Interviewer: What is the target, and where does the binder sit?

Designer: It is a Pseudomonadota protein containing a pili assembly chaperone N-terminal domain. A 73-residue minibinder pairs its third strand with a strand near the target's C-terminus. Every structure and effect on binding here is computed, not measured.

Interviewer: The target sequence is: MSVHVFPRQFARRTAFVVAALVLLWPQHGQGAGILHLPRAELRLEPGRAPSELLAENRGDSPLYLDVEQHLLLNPGLTPEVLAPVGETERPSLLVTPKRLILAPGQKYRMSVRVLHAPARTQVWRITFRPRERVILNGGEADGSAPLIINMAYGVLIYQIAEHAQP

The starting binder is: MLKIGSIEIRKLKKGGLHVELIIYDPETAKIYEVKFNIKDEEEFDKVLEKLEERLRKLLEKYVKEIREKLREQ

Computed backbone of the complex, before any changes:
């Protein structure tokens, strides 16, 4: 009596297949626009000029972006609770434009406008969302919905409340 | 290092689960939105095999919960 079945270990090269699939996602339609954001976080100090939010297309195709602004209601907690800026009463910060087209190599300086100083530090998430995204895998054979992985780009803006003078 | 912003696990009317994750990469300013439907543990295992290692590691803390919900249907 012997042990009959020990499955062969799957080859470790599967990780490369998954990585290749990730690289194929931006290929829907034209070539790839590649957004570069020099900073993932900005700090805005009270009474000072807003820091620059710069967006650059480092890809070789036009990049079409929707730009969303949300207030992060529970910083540091998971799951995050986000409120759209349009649903906040009297927002303290406005980032524009809400739609942006970047030619290959183009750099654009977003408008970051302080509407008023907040009483408490506010955390804003600015999301740059490419308009058309790729469906990674179909579940055709087994009737399930496909595995979908979309990619966007995000910046946190910390709008700092007033500080006591030293 | 990747971190989870949110996860939603929702029962589908015709059976199975819809899973949706928002994942942040603060080093590159990227946000990944990962969505899938799974009817049973076999389909879930297939999804796990397709995911990049870093994404799979983030899901590990929810694997037991997802499998339990699949078994309850």
């Amino acid at each position: 009596m012997s042990v009959h079945v020990f499955p062969r270990q799957f080859a470790r090269r599967t990780a490369f297949v998954v990585a290749a699939l990730v690289l194929l996602w931006p290929q829907h339609g034209q070539g790839a626009g590649i957004l570069h954001l020099p900073r993932a976080e900005l700090r805005l100090e009270p009474g000072r000029a807003p820091s620059e939010l710069l967006a650059e297309n480092r890809g070789d195709s036009p990049l079409y972006l929707d730009v969303e602004q949300h207030l992060l209601l529970n910083p540091g907690l998971t799951p995050e609770v986000l409120a759209p800026v349009g649903e906040t009463e009297r927002p303290s910060l406005l980032v524009t434009p809400k739609r942006l087209i970047l030619a290959p190599g183009q750099k654009y300086r977003m408008s970051v406008r302080v509407l008023h100083a907040p009483a408490r530090t506010q955390v804003w998430r600015i999301t740059f969302r490419p308009r058309e995204r790729v469906i990674l895998n179909g579940g055709e054979a087994d009737g399930s919905a496909p595995l979908i992985i979309n990619m966007a780009y995000g910046v946190l803006i910390y709008q700092i409340a007033e500080h006591a003078q030293p | 290092m990747l971190k989870i912003g949110s996860i939603e696990i929702r029962k589908l009317k015709k059976g199975g689960l819809h899973v949706e994750l928002i994942i942040y990469d603060p080093e590159t300013a990227k946000i990944y939105e990962v969505k899938f439907n799974i009817k049973d543990e076999e389909e879930f295992d297939k999804v796990l095999e397709k995911l990049e290692e870093r994404l799979r590691k983030l899901l590990e803390k929810y694997v037991k919960e997802i499998r339990e919900k699949l078994r309850e249907q």

Each step edits the template, the best binder so far. Would isoleucine 31 to glutamate, tyrosine 32 to leucine and glutamate 52 to aspartate help or hurt?

Designer: Hurt badly, the prediction says. In the template, Ile31 lies against target Ala152, Tyr153 and Gly154, and Tyr32 against target Met151, while Glu52 has no lasting contact. The variant cannot be placed reliably. Burying a charge at 31 may be costly, but no edit is isolated.

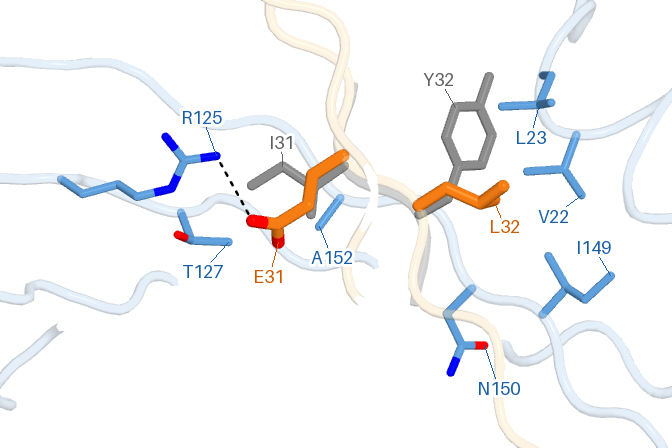
Isoleucine 31 to glutamate and tyrosine 32 to leucine, old side chains gray and new orange, with target residues including Ile149 and Ala152 in blue. Each close-up shows one of several predicted models, with close polar atoms joined by dashes; the discussion ignores those that don't recur across predictions.

Interviewer: Would the variant with phenylalanine 36 to tyrosine, lysine 39 to alanine and glutamate 43 to proline bind the target better or worse than the template?

Designer: Far worse, as modelled, with no dependable pose. In the template, Phe36 rests on target Leu147, Glu43 only grazes target Ser144, and Lys39 has no regular partner. Either a hydroxyl beside leucine or a proline in the first helix could be responsible.

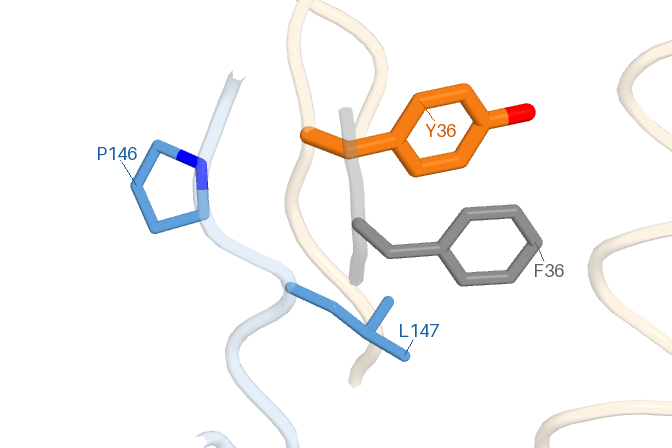
Phenylalanine 36 to tyrosine, with target Pro146 and Leu147.

Interviewer: What does leucine 58 to alanine do to the strength of the complex?

Designer: It strengthens the predicted complex and joins the template. Neither residue at this second-helix position holds a contact with the target, so the contacts don't explain the gain.

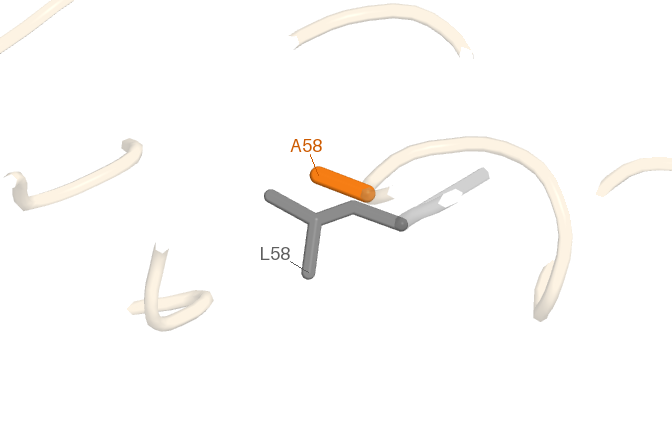
Leucine 58 to alanine, with no target residue near enough to draw.

Interviewer: True or false: tyrosine 24 to serine, glutamate 33 to isoleucine and lysine 46 to tyrosine would boost affinity.

Designer: False; predicted affinity falls sharply, and the placement becomes uncertain. The template's Tyr24 hydrogen-bonds to target Glu80 and Arg125, its Glu33 forms a salt bridge with target Arg129, and its Lys46 brushes target Asp142. Serine has less reach and isoleucine no charge, so several losses may combine.

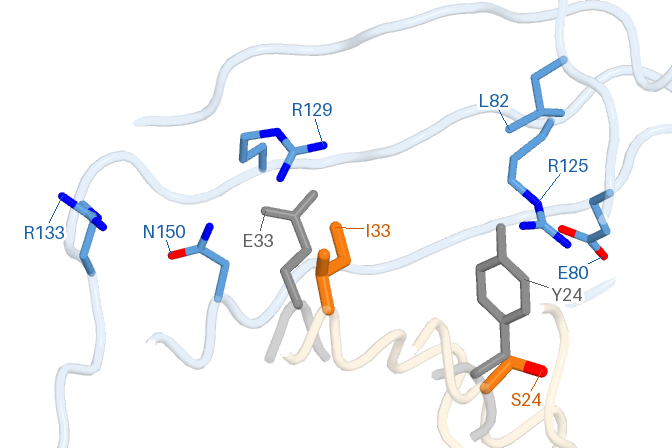
Glutamate 33 to isoleucine and tyrosine 24 to serine, with target Glu80, Arg125 and Arg129.

Interviewer: Is alanine 29 to glycine affinity-enhancing, affinity-reducing or neutral?

Designer: Strongly affinity-reducing, by prediction. This loop residue keeps its backbone hydrogen bond with target Gly154 but stops touching target Leu37 and Ala40. Binder Tyr24 also loses target Arg125, although binder Lys50 picks up target Asn137. Removing the methyl group probably loosens the loop.

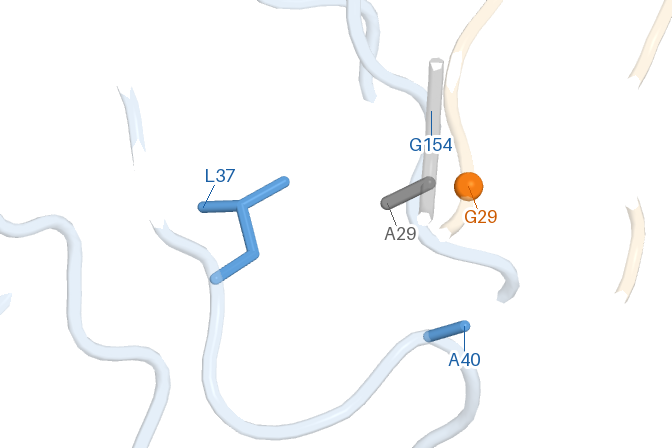
Alanine 29 to glycine, with target Leu37, Ala40 and Gly154.

Interviewer: With isoleucine 31 to leucine, lysine 50 to valine and leucine 55 to glycine, does it bind more tightly?

Designer: No; computed binding is much weaker, in a different pose. Binder residue 31 switches backbone partners from target Ala152 to Gly154. Binder Val50 meets target Leu136 and Ile149, where lysine only skims the surface, and binder Gly55 loses leucine's contact with target Ile149. The altered strand pairing may matter, but I can't blame one edit.

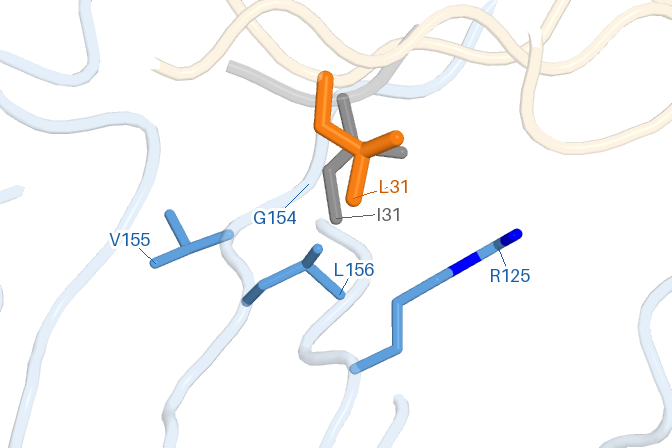
Isoleucine 31 to leucine, the old binder overlaid on the new pose, with target Arg125, Gly154 and Leu156.

Interviewer: Would glutamate 33 to aspartate help or hurt?

Designer: It is expected to hurt greatly. Aspartate keeps the backbone bond to target Asn150 and leans on that residue, but the salt bridge to target Arg129 disappears. The charge is unchanged, so the shorter reach is the likely problem.

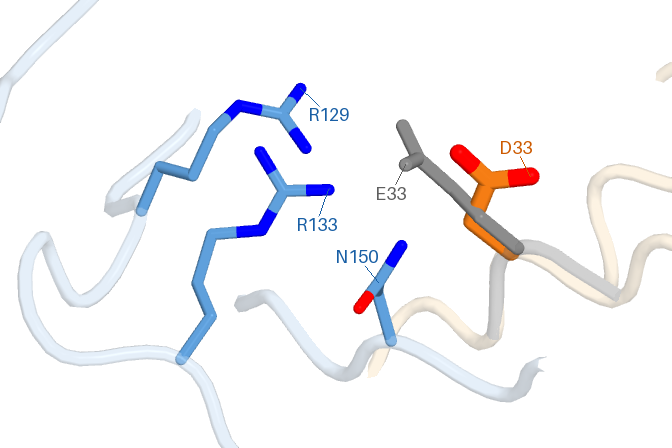
Glutamate 33 to aspartate, with target Arg129 and Asn150.

Interviewer: Would the glycine 5 to leucine variant bind better or worse?

Designer: Better, in the prediction, and it becomes the template. This first-strand position keeps its backbone bond with target Glu80 and now packs against it too. Binder Tyr24 trades its hydrogen bonds to target Glu80 and Arg125 for one to the backbone of target Gly154, which it also rests on. Added packing or a stiffer strand could explain the gain.

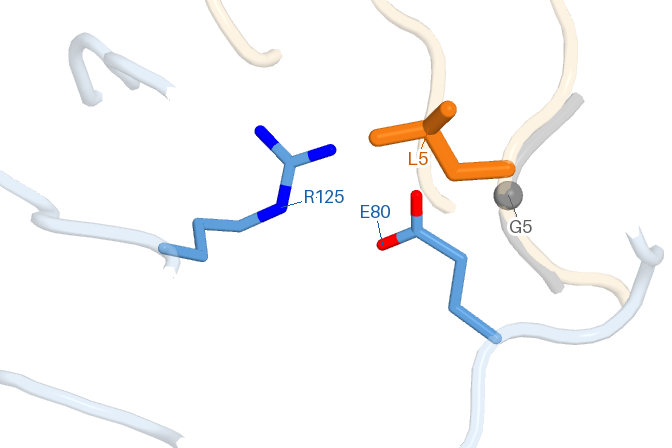
Glycine 5 to leucine, with target Glu80 and Arg125.

Interviewer: What does alanine 29 to proline do to the complex?

Designer: Nothing notable to its predicted strength, so alanine stays. In this template, Ala29 makes only its backbone bond to target Gly154. Proline keeps that and nestles against target Leu37, Ala40 and Gly154, without evident benefit.

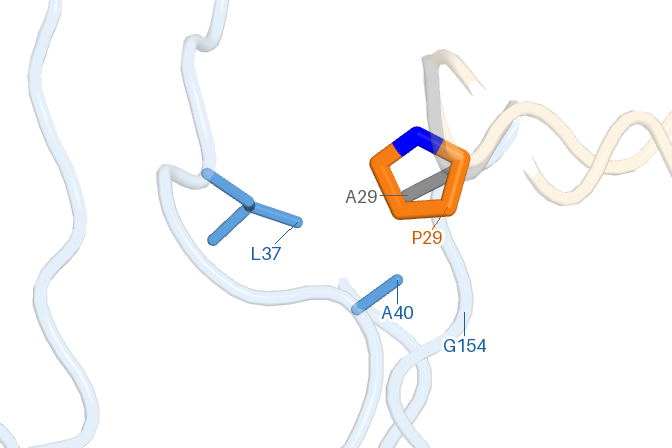
Alanine 29 to proline, with target Leu37, Ala40 and Gly154.

Interviewer: True or false: tyrosine 24 to phenylalanine would raise affinity.

Designer: False; modelled affinity stays level, and tyrosine remains. Without the hydroxyl, the bond to target Gly154 goes and the ring only grazes target Ala40 and Gly154, while binder Ser6 gains contact with target Pro79. That hydrogen bond seems dispensable.

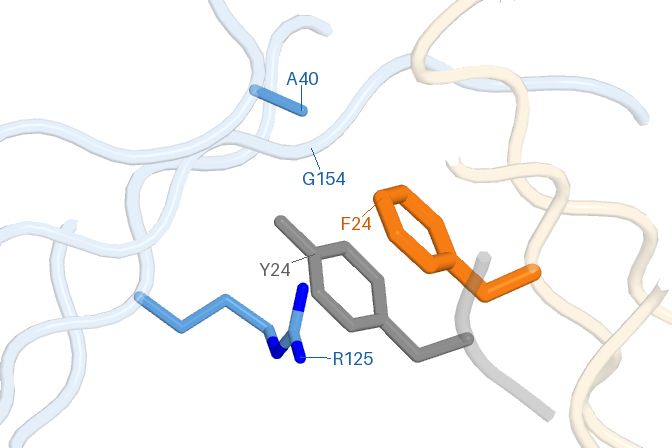
Tyrosine 24 to phenylalanine, with target Ala40, Arg125 and Gly154.

Interviewer: How would you classify isoleucine 31 to leucine, glutamate 33 to phenylalanine and lysine 35 to arginine together?

Designer: Predicted to be neutral, so the template stands. The strand's backbone bonds survive. Binder Leu31 keeps isoleucine's contacts, Arg35 adds packing with target Ile148, and Ala29 touches target Ala40. Binder Phe33 lies against target Arg129, perhaps substituting for the salt bridge, though the other edits could be compensating.

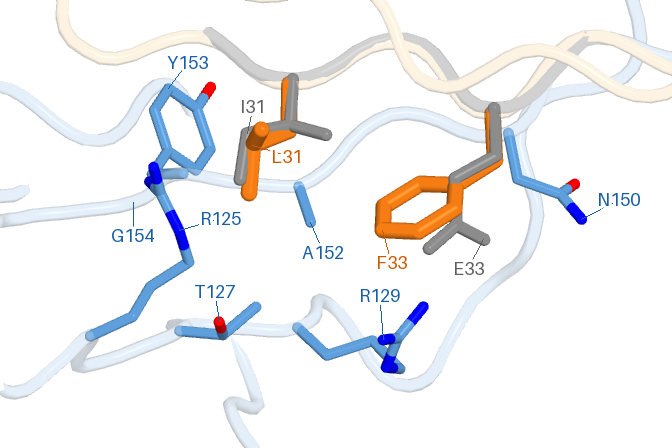
Isoleucine 31 to leucine and glutamate 33 to phenylalanine, with target Arg129, Asn150 and Ala152.

Interviewer: Do glutamate 33 to tryptophan, lysine 35 to asparagine and phenylalanine 36 to tyrosine tighten binding?

Designer: No; predicted binding is far weaker, and no trustworthy pose emerges. The template uses these positions to pair with target Asn150 and Ile148, bridge to target Arg129 and cover target Leu147. Tryptophan's bulk, asparagine's low strand preference or tyrosine's hydroxyl might each interfere.

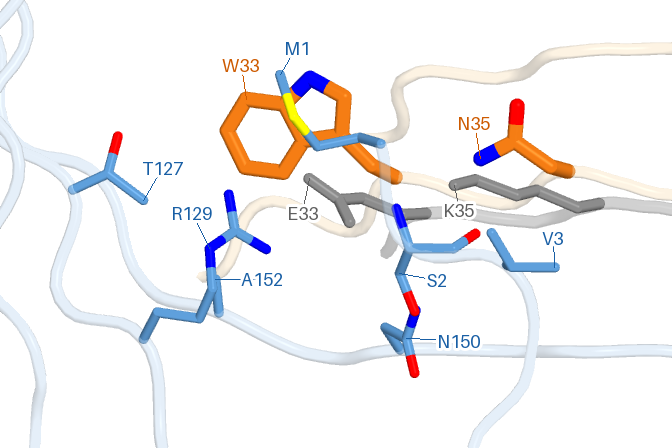
Glutamate 33 to tryptophan and lysine 35 to asparagine, overlaid on the earlier pose, with target Arg129 and Asn150.

Interviewer: Would leucine 5 to glutamate, lysine 30 to leucine and leucine 51 to valine help or hurt?

Designer: Hurt severely, according to the prediction, leaving the pose unresolved. The template's Leu5 touches target Glu80, its Lys30 lies along target Met151 and Tyr153, and its Leu51 meets target Leu147. Repulsion from target Glu80 is plausible, but this step doesn't separate the causes.

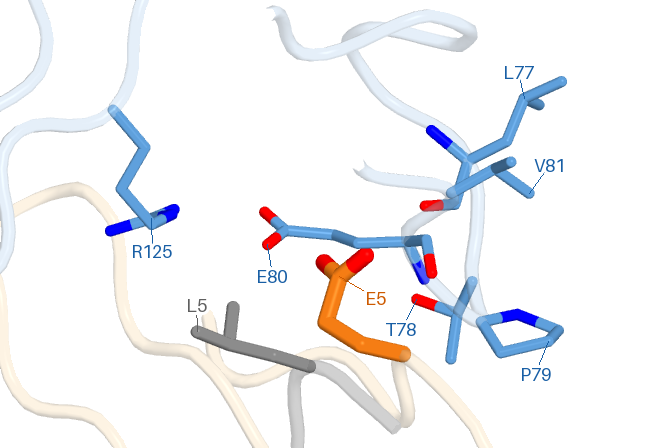
Leucine 5 to glutamate, overlaid on the earlier pose, with target Pro79, Glu80 and Arg125.

Interviewer: On the current template, would alanine 29 to glycine bind better or worse?

Designer: Worse, as computed. Its backbone bond to target Gly154 persists, but binder Tyr24 loses its hold on that residue. Glycine again disturbs Tyr24, which fits a more mobile loop.

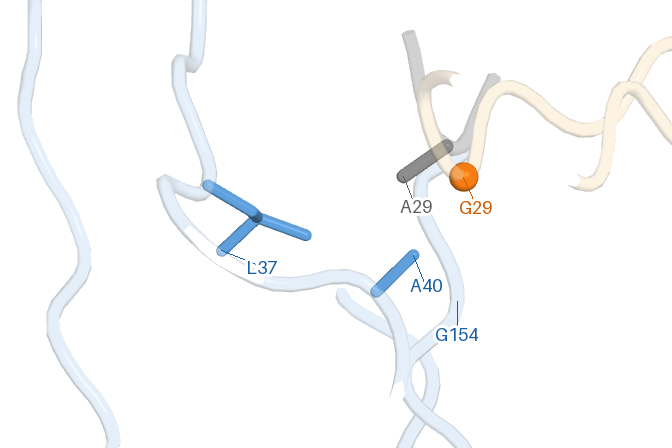
Alanine 29 to glycine, with target Leu37, Ala40 and Gly154.

Interviewer: What does tyrosine 24 to aspartate do to the complex?

Designer: It weakens the modelled complex greatly. Tyrosine touches and hydrogen-bonds to target Gly154, whereas aspartate keeps no stable contact. Since phenylalanine is tolerated, losing the ring or adding a charge probably matters more than losing the hydroxyl.

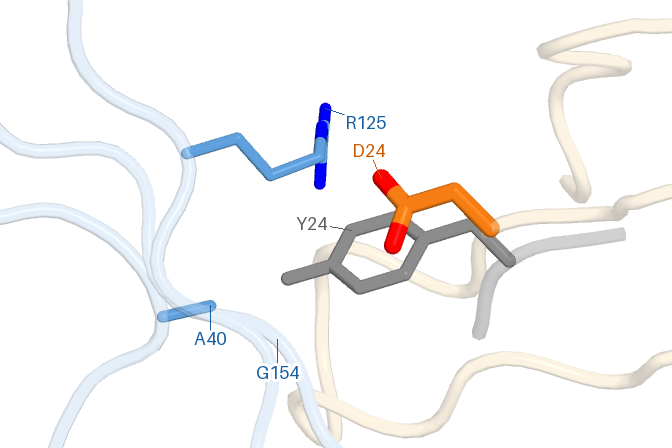
Tyrosine 24 to aspartate, with target Ala40, Arg125 and Gly154.

Interviewer: True or false: lysine 46 to leucine would boost affinity.

Designer: False; expected affinity is about the same, and lysine stays. It skims target Asp142 and Ser144 from the first helix, and leucine skims only the latter. The position appears peripheral.

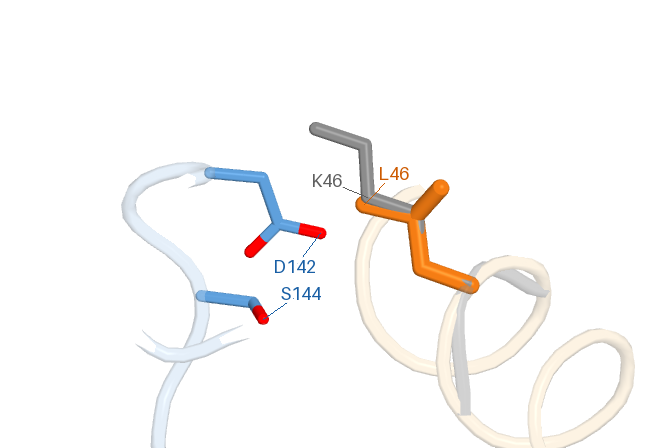
Lysine 46 to leucine, the old binder overlaid on the new pose, with target Asp142 and Ser144.

Interviewer: Is tyrosine 32 to leucine enhancing, reducing or neutral?

Designer: It sharply reduces predicted affinity. Leucine retains tyrosine's contact with target Ile149 and adds target Val22 and Leu23, but the pose shifts. The aromatic ring may help seat the binder's strand.

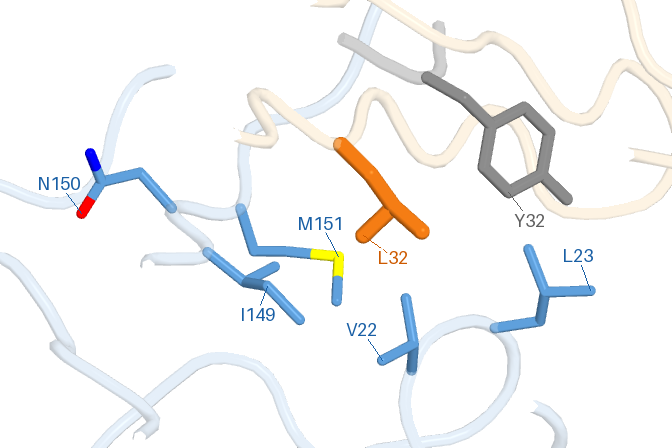
Tyrosine 32 to leucine, with target Val22, Leu23, Ile149 and Met151.

Interviewer: With isoleucine 4 to valine, alanine 29 to proline and lysine 50 to arginine, does it bind more tightly?

Designer: Yes, it is predicted to, and all three enter the template. Binder Val4, like isoleucine, hardly reaches target Thr78. Pro29 adds packing against target Leu37, Ala40 and Gly154. Where lysine touches target Gly138, Arg50 lies against target Ser144 and Leu147 and hydrogen-bonds to the backbone of target Ala145. Proline alone is neutral, so arginine may contribute, but the gain belongs to the combination.

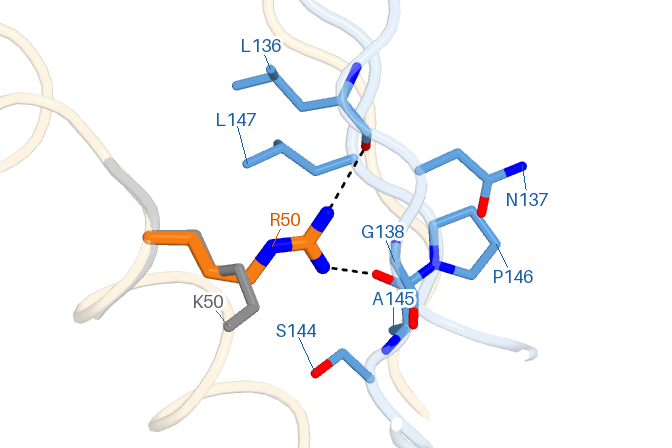
Lysine 50 to arginine, with target Gly138, Ser144, Ala145 and Leu147.

Interviewer: Which design is best overall?

Designer: That one, predicted to bind far better than the start. It carries isoleucine 4 to valine, glycine 5 to leucine, alanine 29 to proline, lysine 50 to arginine and leucine 58 to alanine.

Its sequence is: MLKVLSIEIRKLKKGGLHVELIIYDPETPKIYEVKFNIKDEEEFDKVLERLEERLRKALEKYVKEIREKLREQ

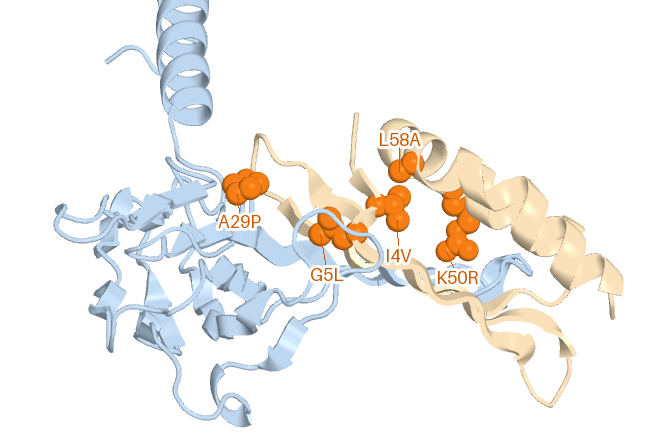
The final complex, target pale blue and binder pale orange, with side chains that differ from the start as orange spheres.

Interviewer: What does this target want from a binder?

Designer: The predictions favor backbone pairing of binder residues 29, 31, 33 and 35 with target Gly154, Ala152, Asn150 and Ile148. Along that stretch they favor an aliphatic residue at 31, tyrosine at 32, and a side chain at 33 that reaches target Arg129, as glutamate does. The best design also keeps Lys30 against target Met151 and Tyr153, and nonpolar Val34, Phe36 and Leu51 over target Ile149 and Leu147, though none is tested alone.

Around the strand, they favor leucine at binder position 5, an aromatic ring at 24 and alanine or proline at 29, with Arg50 as part of a combination and Ala58 away from the interface. They disfavor glycine at 29, aspartate at 24 or 33, and leucine at 32. Tyrosine at 36 is suspect too, though it appears only alongside other edits.